Researcher: The target is a putative acyl carrier protein from Leptospira.

Its sequence is: MKCLEKTNLSIGTENGGRSLLITLFFIVFTVYEGWSKNRKIEKVFSGRMKLDAKSFYENYFKSLNIPEEVVIDIMEILEKYLDADLSRISDEDDFSKNLSFFWKFDSMADVEIILAIEDKFNIKIENNEALNTTKLKDLVILVWKKIQDKNDKNSNE

The starting minibinder is: MDRAQILIRLLEPKQQIVRLYRAYRQNDPGGPTPEQLADLMRLLREAFVLEIEYFANRDPDDEDDERRLFRLYLKAERYILRLR

Predicted structure:
């Protein structure tokens, strides 16, 4: 009997053997999950040109008169919580449609993103606003509007 | 309950989970009190009840739906481990 086969035969009889199998399962699962997520990202973004942050801003948001730093900060939050390179994202991509797979890999990430945005800009986004704002473009527009509304109230009557 | 309504109902418990997690991480040199951990566990159970219903109403053609519940379990374990 080979050493590997002896290890396999004893798996069900020792707590140390079961801990090793559980650990190996998580490693394999994690690698598979990363591969599966990358395949879905490539499926959506295939054939698109990568943009650096400045080019992304100029292509999609400069004409809207939204400050560059607001757009960049939102994108950094999105990349952090989605755990993905979004350099190929477009303003028309939709988190309820072609990007909805992200929520299947992390069902908490949508809330983490909204709360991080609220903290970053010291604004409040209501749940109905978040639910109705599924395109990237509309999220950025909503956040900028909330920032402007806060600034107007601070100078208010 | 349809899937969209389940996602709407998930928002408040998920928000409370994330707010509690961040508060414990930022302010607690010794980790959460037993009461704080019990609150987090109660909210996680509430979220899991809704996630089980969401899974029960899944599209059988969507290859990733069947593992969504297991992924939430792993996320919950990560939250708890990071508090300790």
């Amino acid at each position: 009997m080979k050493c590997l086969e002896k290890t396999n035969l004893s798996i069900g009889t020792e707590n140390g053997g079961r801990s090793l199998l559980i650990t190996l399962f998580f490693i394999v699962f994690t690698v598979y999950e990363g591969w599966s997520k990358n395949r879905k990202i490539e499926k959506v973004f295939s054939g698109r040109m990568k943009l650096d942050a400045k080019s992304f801003y100029e292509n999609y948001f400069k004409s809207l008169n939204i400050p560059e730093e607001v757009v960049i900060d939102i994108m950094e939050i999105l990349e952090k919580y989605l755990d993905a390179d979004l350099s190929r994202i477009s303003d028309e991509d939709d988190f309820s449609k072609n990007l909805s797979f992200f929520w299947k890999f992390d069902s908490m990430a949508d809330v983490e993103i909204i709360l991080a945005i609220e903290d970053k800009f010291n604004i409040k986004i209501e749940n109905n606003e978040a639910l109705n704002t599924t395109k990237l473009k509309d999220l950025v527009i909503l956040v900028w509007k909330k920032i402007q509304d806060k600034n107007d109230k601070n100078s208010n009557e | 309950m349809d899937r969209a309504q389940i996602l709407i109902r998930l928002l408040e418990p998920k928000q409370q989970i994330v707010r509690l997690y961040r508060a414990y991480r930022q302010n607690d040199p010794g980790g959460p009190t037993p009461e704080q951990l019990a609150d987090l566990m109660r909210l996680l159970r509430e979220a899991f009840v809704l996630e089980i219903e969401y899974f029960a109403n899944r599209d059988p053609d969507d290859e990733d739906d069947e593992r969504r519940l297991f992924r939430l379990y792993l996320k919950a374990e990560r939250y708890i481990l990071r508090l300790r």

Modeller: All structures and outcomes here are computed predictions, and none has been checked by experiment.

Researcher: How does the first candidate do, with Q15Y and Y79N in the binder?

Modeller: It scores below the starting design, so neither change is kept. In helix 1, Y15 reaches the target's I114 and L115 as well as V111, but gives up glutamine's hydrogen bond to N127. In helix 3, N79 loses tyrosine's contact with target M108 and its hydrogen bond to E112. Either change could be responsible.

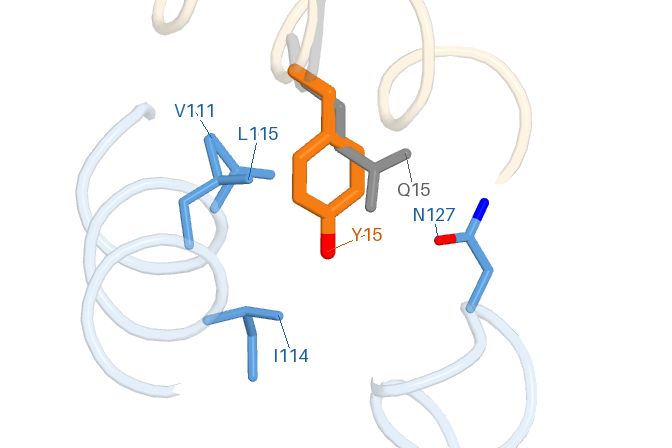
Q15Y beside target V111, I114, L115 and N127, with the old side chain gray, the new one orange and target residues blue. Dashes in these pictures mark polar contacts in a single prediction; the description keeps to bonds found in a majority of the models.

Researcher: What about D62P with F70L?

Modeller: That pair is predicted to destabilize the complex greatly. Proline removes the binder loop's salt bridge to target K104, and nearby binder D64 loses its bridge to K40. In helix 3, the smaller L70 still meets the target's F26 and F29 but no longer F25. Both charge pairing and aromatic packing may suffer.

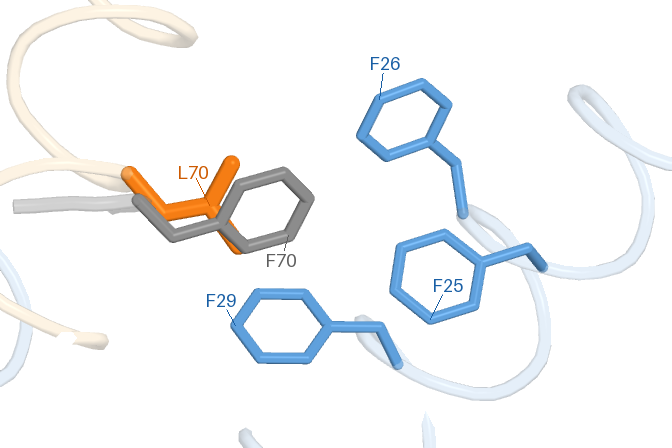
F70L with the target's F25, F26 and F29.

Researcher: And R22I, in helix 1?

Modeller: It scores about level with the start and is not adopted. Arginine's salt bridge to target D119 disappears, and isoleucine makes no lasting contact, so that bridge seems dispensable here.

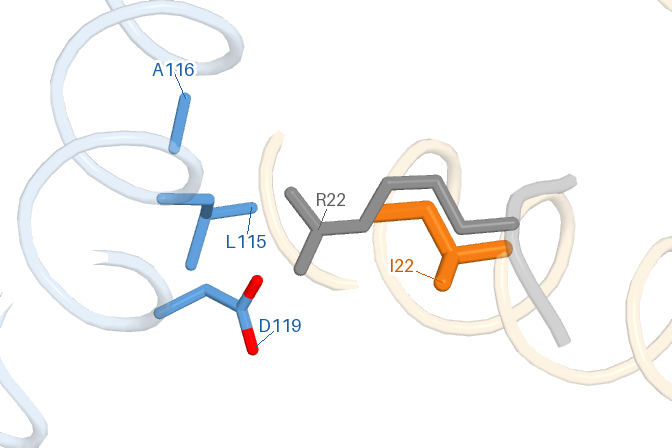
R22I near target L115, A116 and D119.

Researcher: What does K14R do in the same helix?

Modeller: It scores far below the start. Like lysine, arginine pairs with target D110, hydrogen-bonds to the S107 backbone and lies against M108 and V111. The contacts therefore don't explain the drop, though the broader charged group may fit less well.

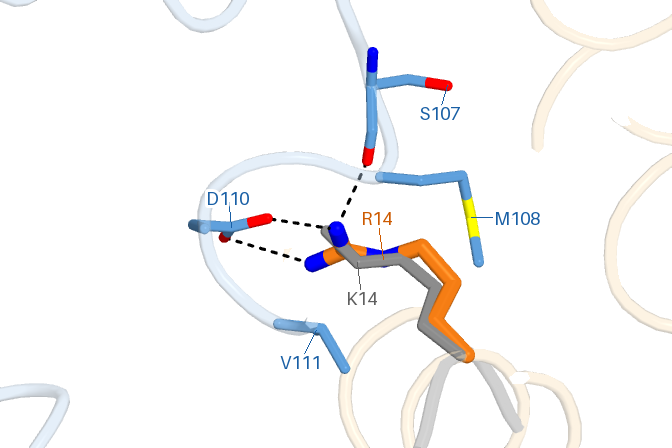
K14R among target S107, M108, D110 and V111.

Researcher: How does L11Y fare?

Modeller: It is predicted to stabilize the complex, and this becomes the best design so far. Leucine in helix 1 touches the target's N127 and L131, and tyrosine extends that to V111 and A130. The larger ring probably covers this mostly nonpolar patch more fully. Binder R19 also gains a salt bridge to target E118.

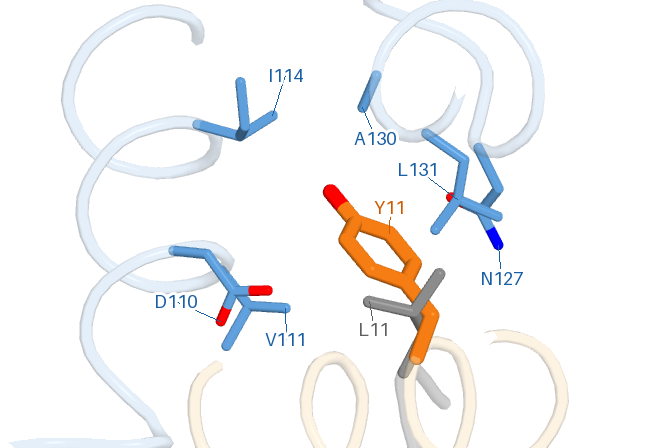
L11Y with target residues including V111, N127, A130 and L131.

Researcher: With Y11 carried forward, what happens with N57A and F70L?

Modeller: The candidate scores below the best design so far. Position 57, in helix 2, has no stable target contact either way, and L70 meets target F29 as phenylalanine does. Those contacts explain little, though elsewhere binder R19 loses its bridge to target E118, and binder R67 its hydrogen bond to S36.

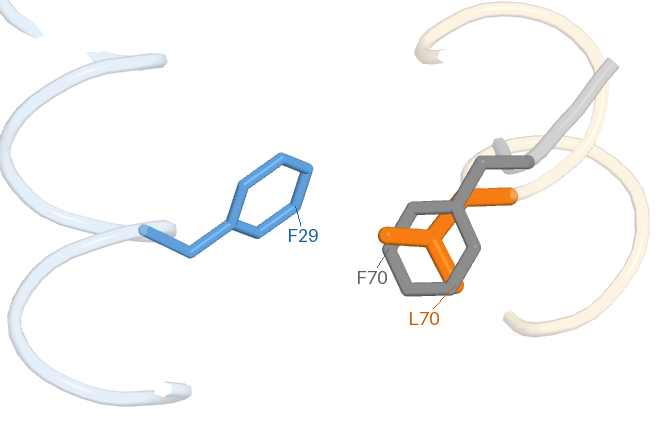
F70L next to target F29.

Researcher: And R68Q, in helix 3?

Modeller: A large destabilization is predicted. Arginine rests against the target's K104 and S107, whereas the shorter, neutral glutamine makes no persistent contact. Arginine's reach may be what this site needs.

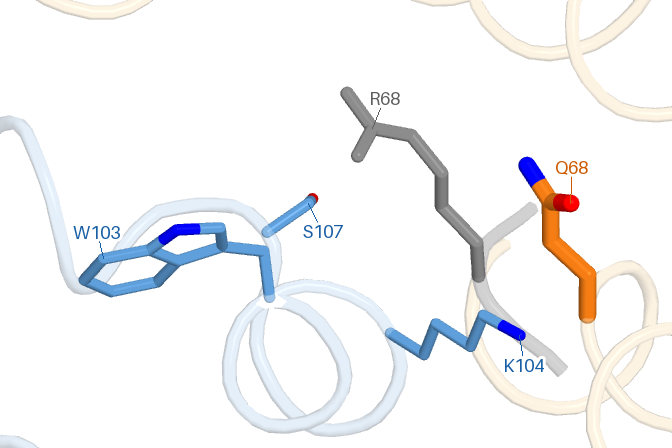
R68Q alongside target W103, K104 and S107.

Researcher: What if Y79N is paired with R84Q?

Modeller: There is little predicted difference, and the pair is left out. N79 again gives up the target's M108 and E112, while the binder's last residue stays uninvolved. Binder R68 and R71 gain hydrogen bonds to the target backbone, which may compensate. Y79 looks replaceable in this setting.

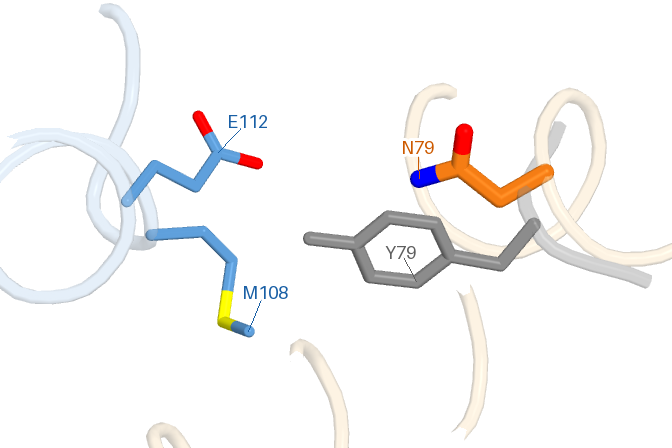
Y79N with target M108 and E112.

Researcher: What comes of V18A together with D62P?

Modeller: They score far below the best design so far. Valine in helix 1 sits against target E112 and L115, which alanine only grazes, and proline again removes the loop's bridge to target K104. Looser packing and lost charge pairing are both plausible causes, and this candidate cannot separate them.

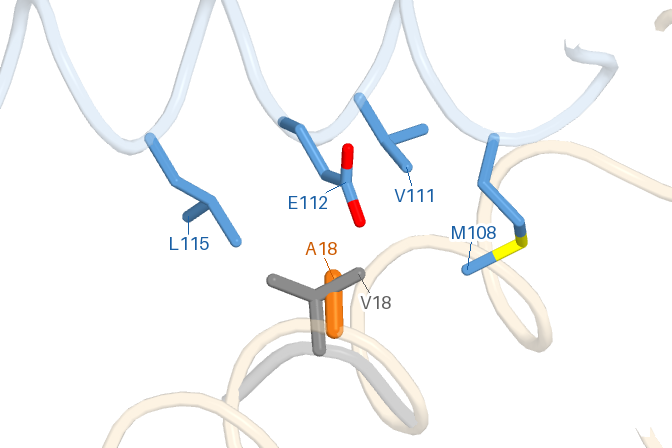
V18A facing target M108, V111, E112 and L115.

Researcher: How about I17W and L74V?

Modeller: These are predicted to destabilize the complex. In helix 1, tryptophan finds no partner beyond target M108, which isoleucine already touches. In helix 3, leucine leans on target F29, but the shorter valine hardly reaches it, possibly weakening that hydrophobic contact.

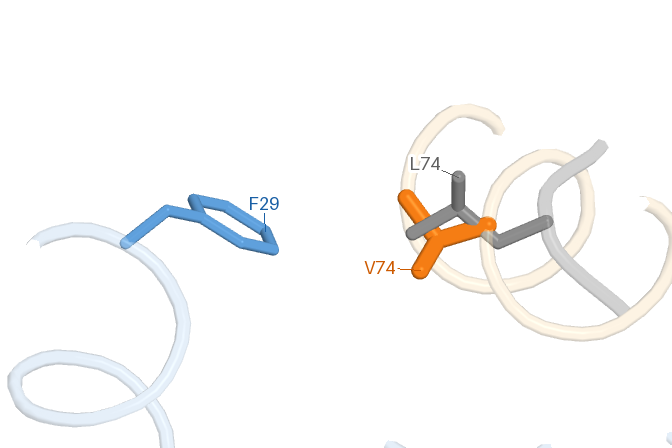
L74V beside target F29.

Researcher: What does Q15Y give alongside L81A?

Modeller: This candidate scores above the best design so far and replaces it. Y15 keeps glutamine's contact with target L115, lies against E118, and trades the hydrogen bond to N127 for bonds to E118 and K124. Tyrosine suits such a border between nonpolar and charged surface. Binder R22 also gains a hydrogen bond to target Y81, and binder R68 and R71 bond to the target backbone.

Position 81, in helix 3, makes no steady contact before or after, so Y15 is the likelier contributor, but it is not isolated. In the first candidate it had a different companion change, no Y11 and none of these hydrogen bonds, so context seems to matter.

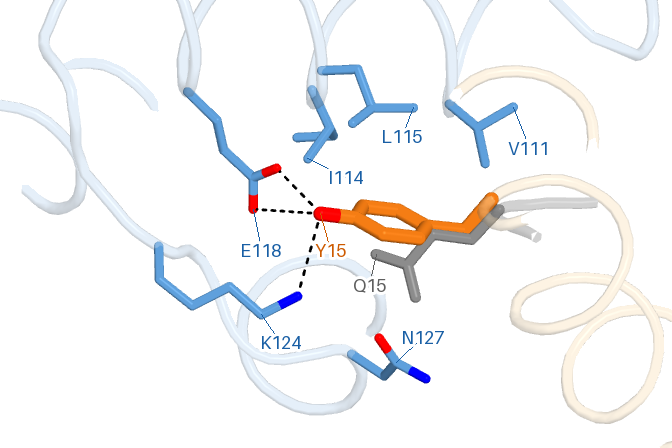
Q15Y with target residues including L115, E118, K124 and N127.

Researcher: Building on Y11, Y15 and A81, what does L7Q do?

Modeller: The prediction barely moves, and L7 stays. Neither side chain engages the target from this helix 1 position, which probably explains the indifference.

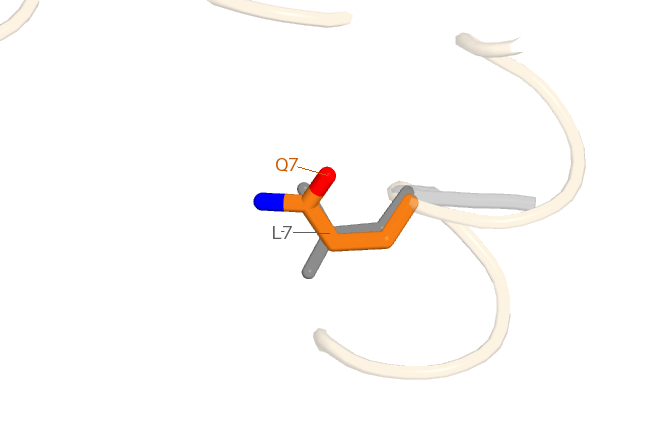
L7Q, with no target residue close enough to draw.

Researcher: And L10W, a turn further along?

Modeller: It scores below the best design so far. Tryptophan reaches target M108 where leucine has no regular contact, but binder Y79 loses its own hold on M108. The bulky ring may disturb the existing packing around that methionine.

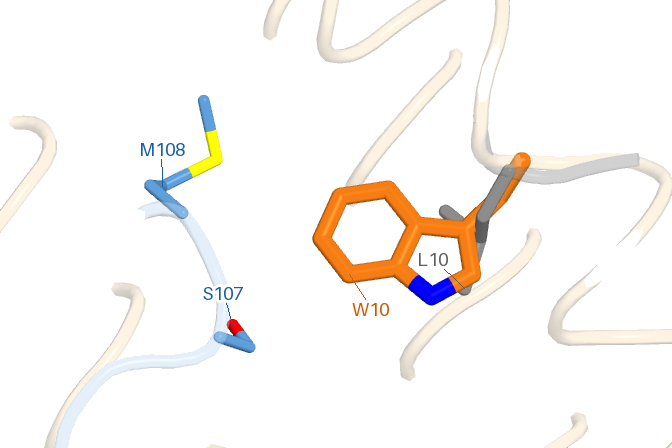
L10W near target S107 and M108.

Researcher: What about Y73E, in helix 3?

Modeller: It comes out roughly even and is not carried forward. Neither residue holds a contact with the target. Binder E51 gains a hydrogen bond to target S107, and binder D65 a bridge to K104, without evident benefit.

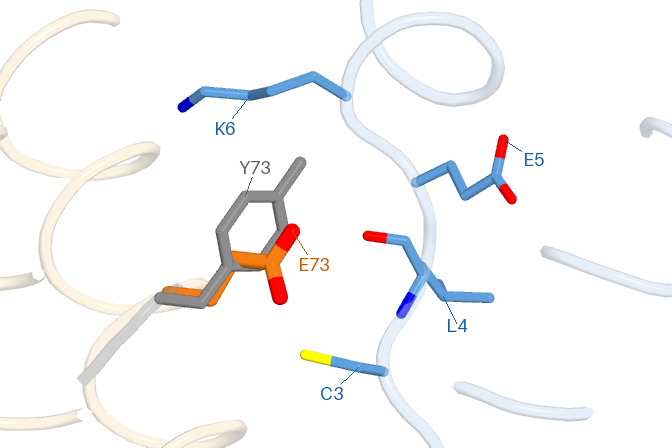
Y73E with target C3, L4, E5 and K6.

Researcher: How do D62V and K75R do together?

Modeller: They are expected to destabilize the complex severely. In helix 3, R75 preserves lysine's bridges to target D106 and E112 and its contact with M108, but no longer nestles against D106. Valine loses the loop's bridge to target K104, and binder R68 and R71 lose their backbone bonds to W103 and K104. Replacing D62 has again coincided with a large drop, although K75R may share the blame.

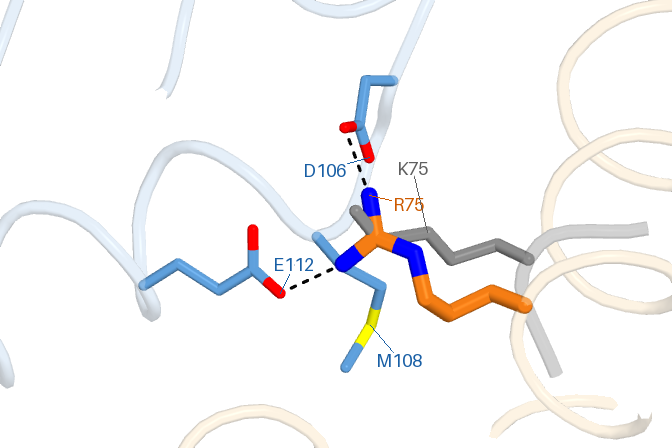
K75R among target D106, M108 and E112.

Researcher: And L44M, in helix 2?

Modeller: It scores much the same, so L44 remains. Neither leucine nor methionine has a settled target contact here. Binder R68 loses its bond to target W103, and binder Y79 its contact with M108, at no clear cost.

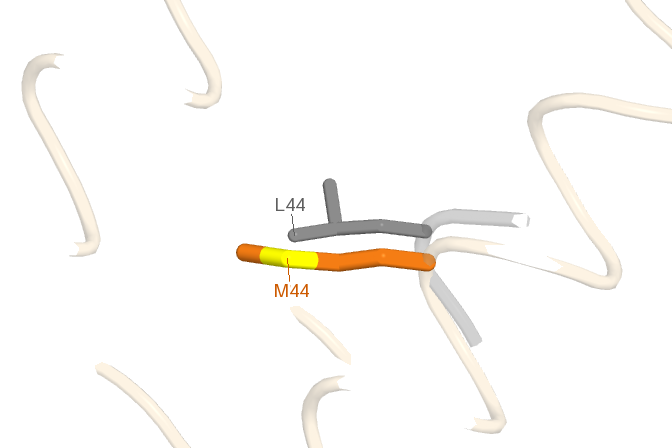
L44M, with no target residue within drawing range.

Researcher: What does reversing a charge with R71D do?

Modeller: The change is predicted to destabilize the complex. Arginine in helix 3 bridges to target E33, bonds to the K104 backbone and lies against F105. Aspartate instead hydrogen-bonds to target S107 and sits close to the negative D106. Exchanging attraction for repulsion probably outweighs the new bonding.

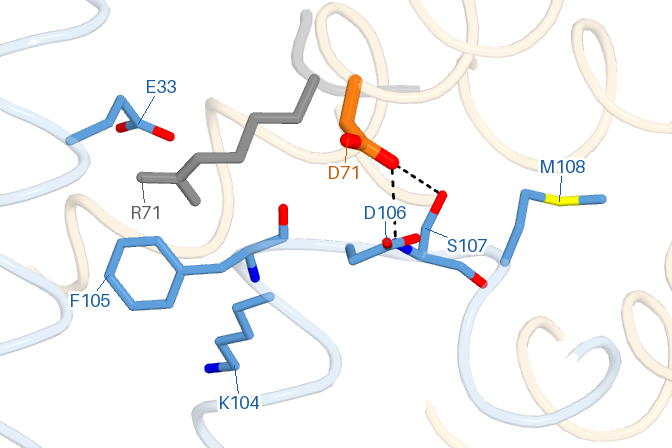
R71D with target residues including E33, K104, F105, D106 and S107.

Researcher: And R68Q combined with L74M?

Modeller: That scores below the best design so far. Q68 touches target K104 but lacks arginine's hydrogen bond to the W103 backbone, and M74 loses leucine's contact with target F29. Either loss along helix 3 could contribute.

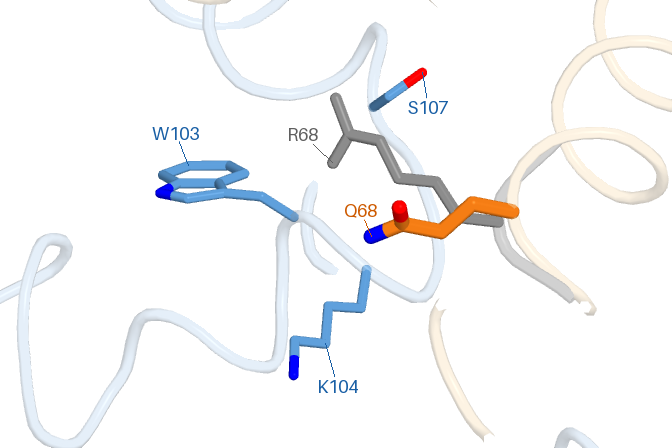
R68Q near target W103, K104 and S107.

Researcher: Which design is best overall?

Modeller: The one carrying L11Y, Q15Y and L81A. It scores far above the start, and its interface is predicted with confidence.

Its sequence is: MDRAQILIRLYEPKYQIVRLYRAYRQNDPGGPTPEQLADLMRLLREAFVLEIEYFANRDPDDEDDERRLFRLYLKAERYIARLR

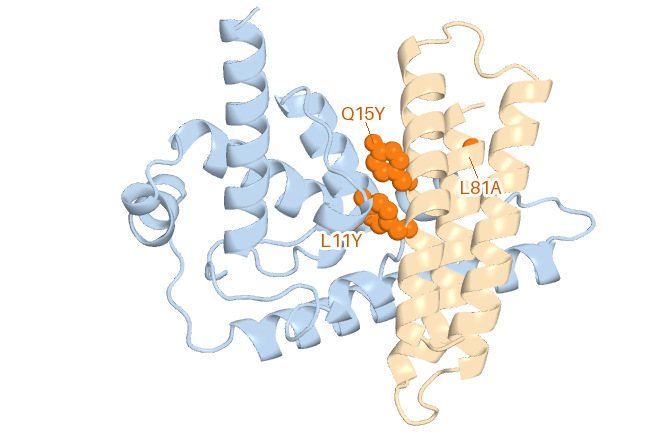
The whole final complex, with the target pale blue, the binder pale orange and side chains that differ from the start as orange spheres.

Researcher: So what does this target want from a binder?

Modeller: The predictions favor nonpolar packing bordered by complementary charges, supplied mainly by helices 1 and 3. On helix 1, they favor tyrosine at 11 over the target's V111, A130 and L131, and lysine at 14 beside target D110. With Y11 and A81 present, they also favor tyrosine at 15, reaching target E118 and K124. Position 18 probably needs more bulk than alanine against target L115.

On helix 3, they favor arginine at 68 and 71, facing the target's W103 to F105 stretch and E33. Evidence from paired changes, which is less certain, supports keeping binder F70 and L74 against target F29, binder K75 by target D106 and E112, and the loop's acidic D62 opposite target K104.

The predictions argue against shortening the side chains at 18, 68, 70 and 74, placing an acid near target D106, adding tryptophan around target M108, or assuming that arginine can stand in for lysine. Binder positions 7, 22, 44 and 73 tolerate the changes tried, but gain nothing from them.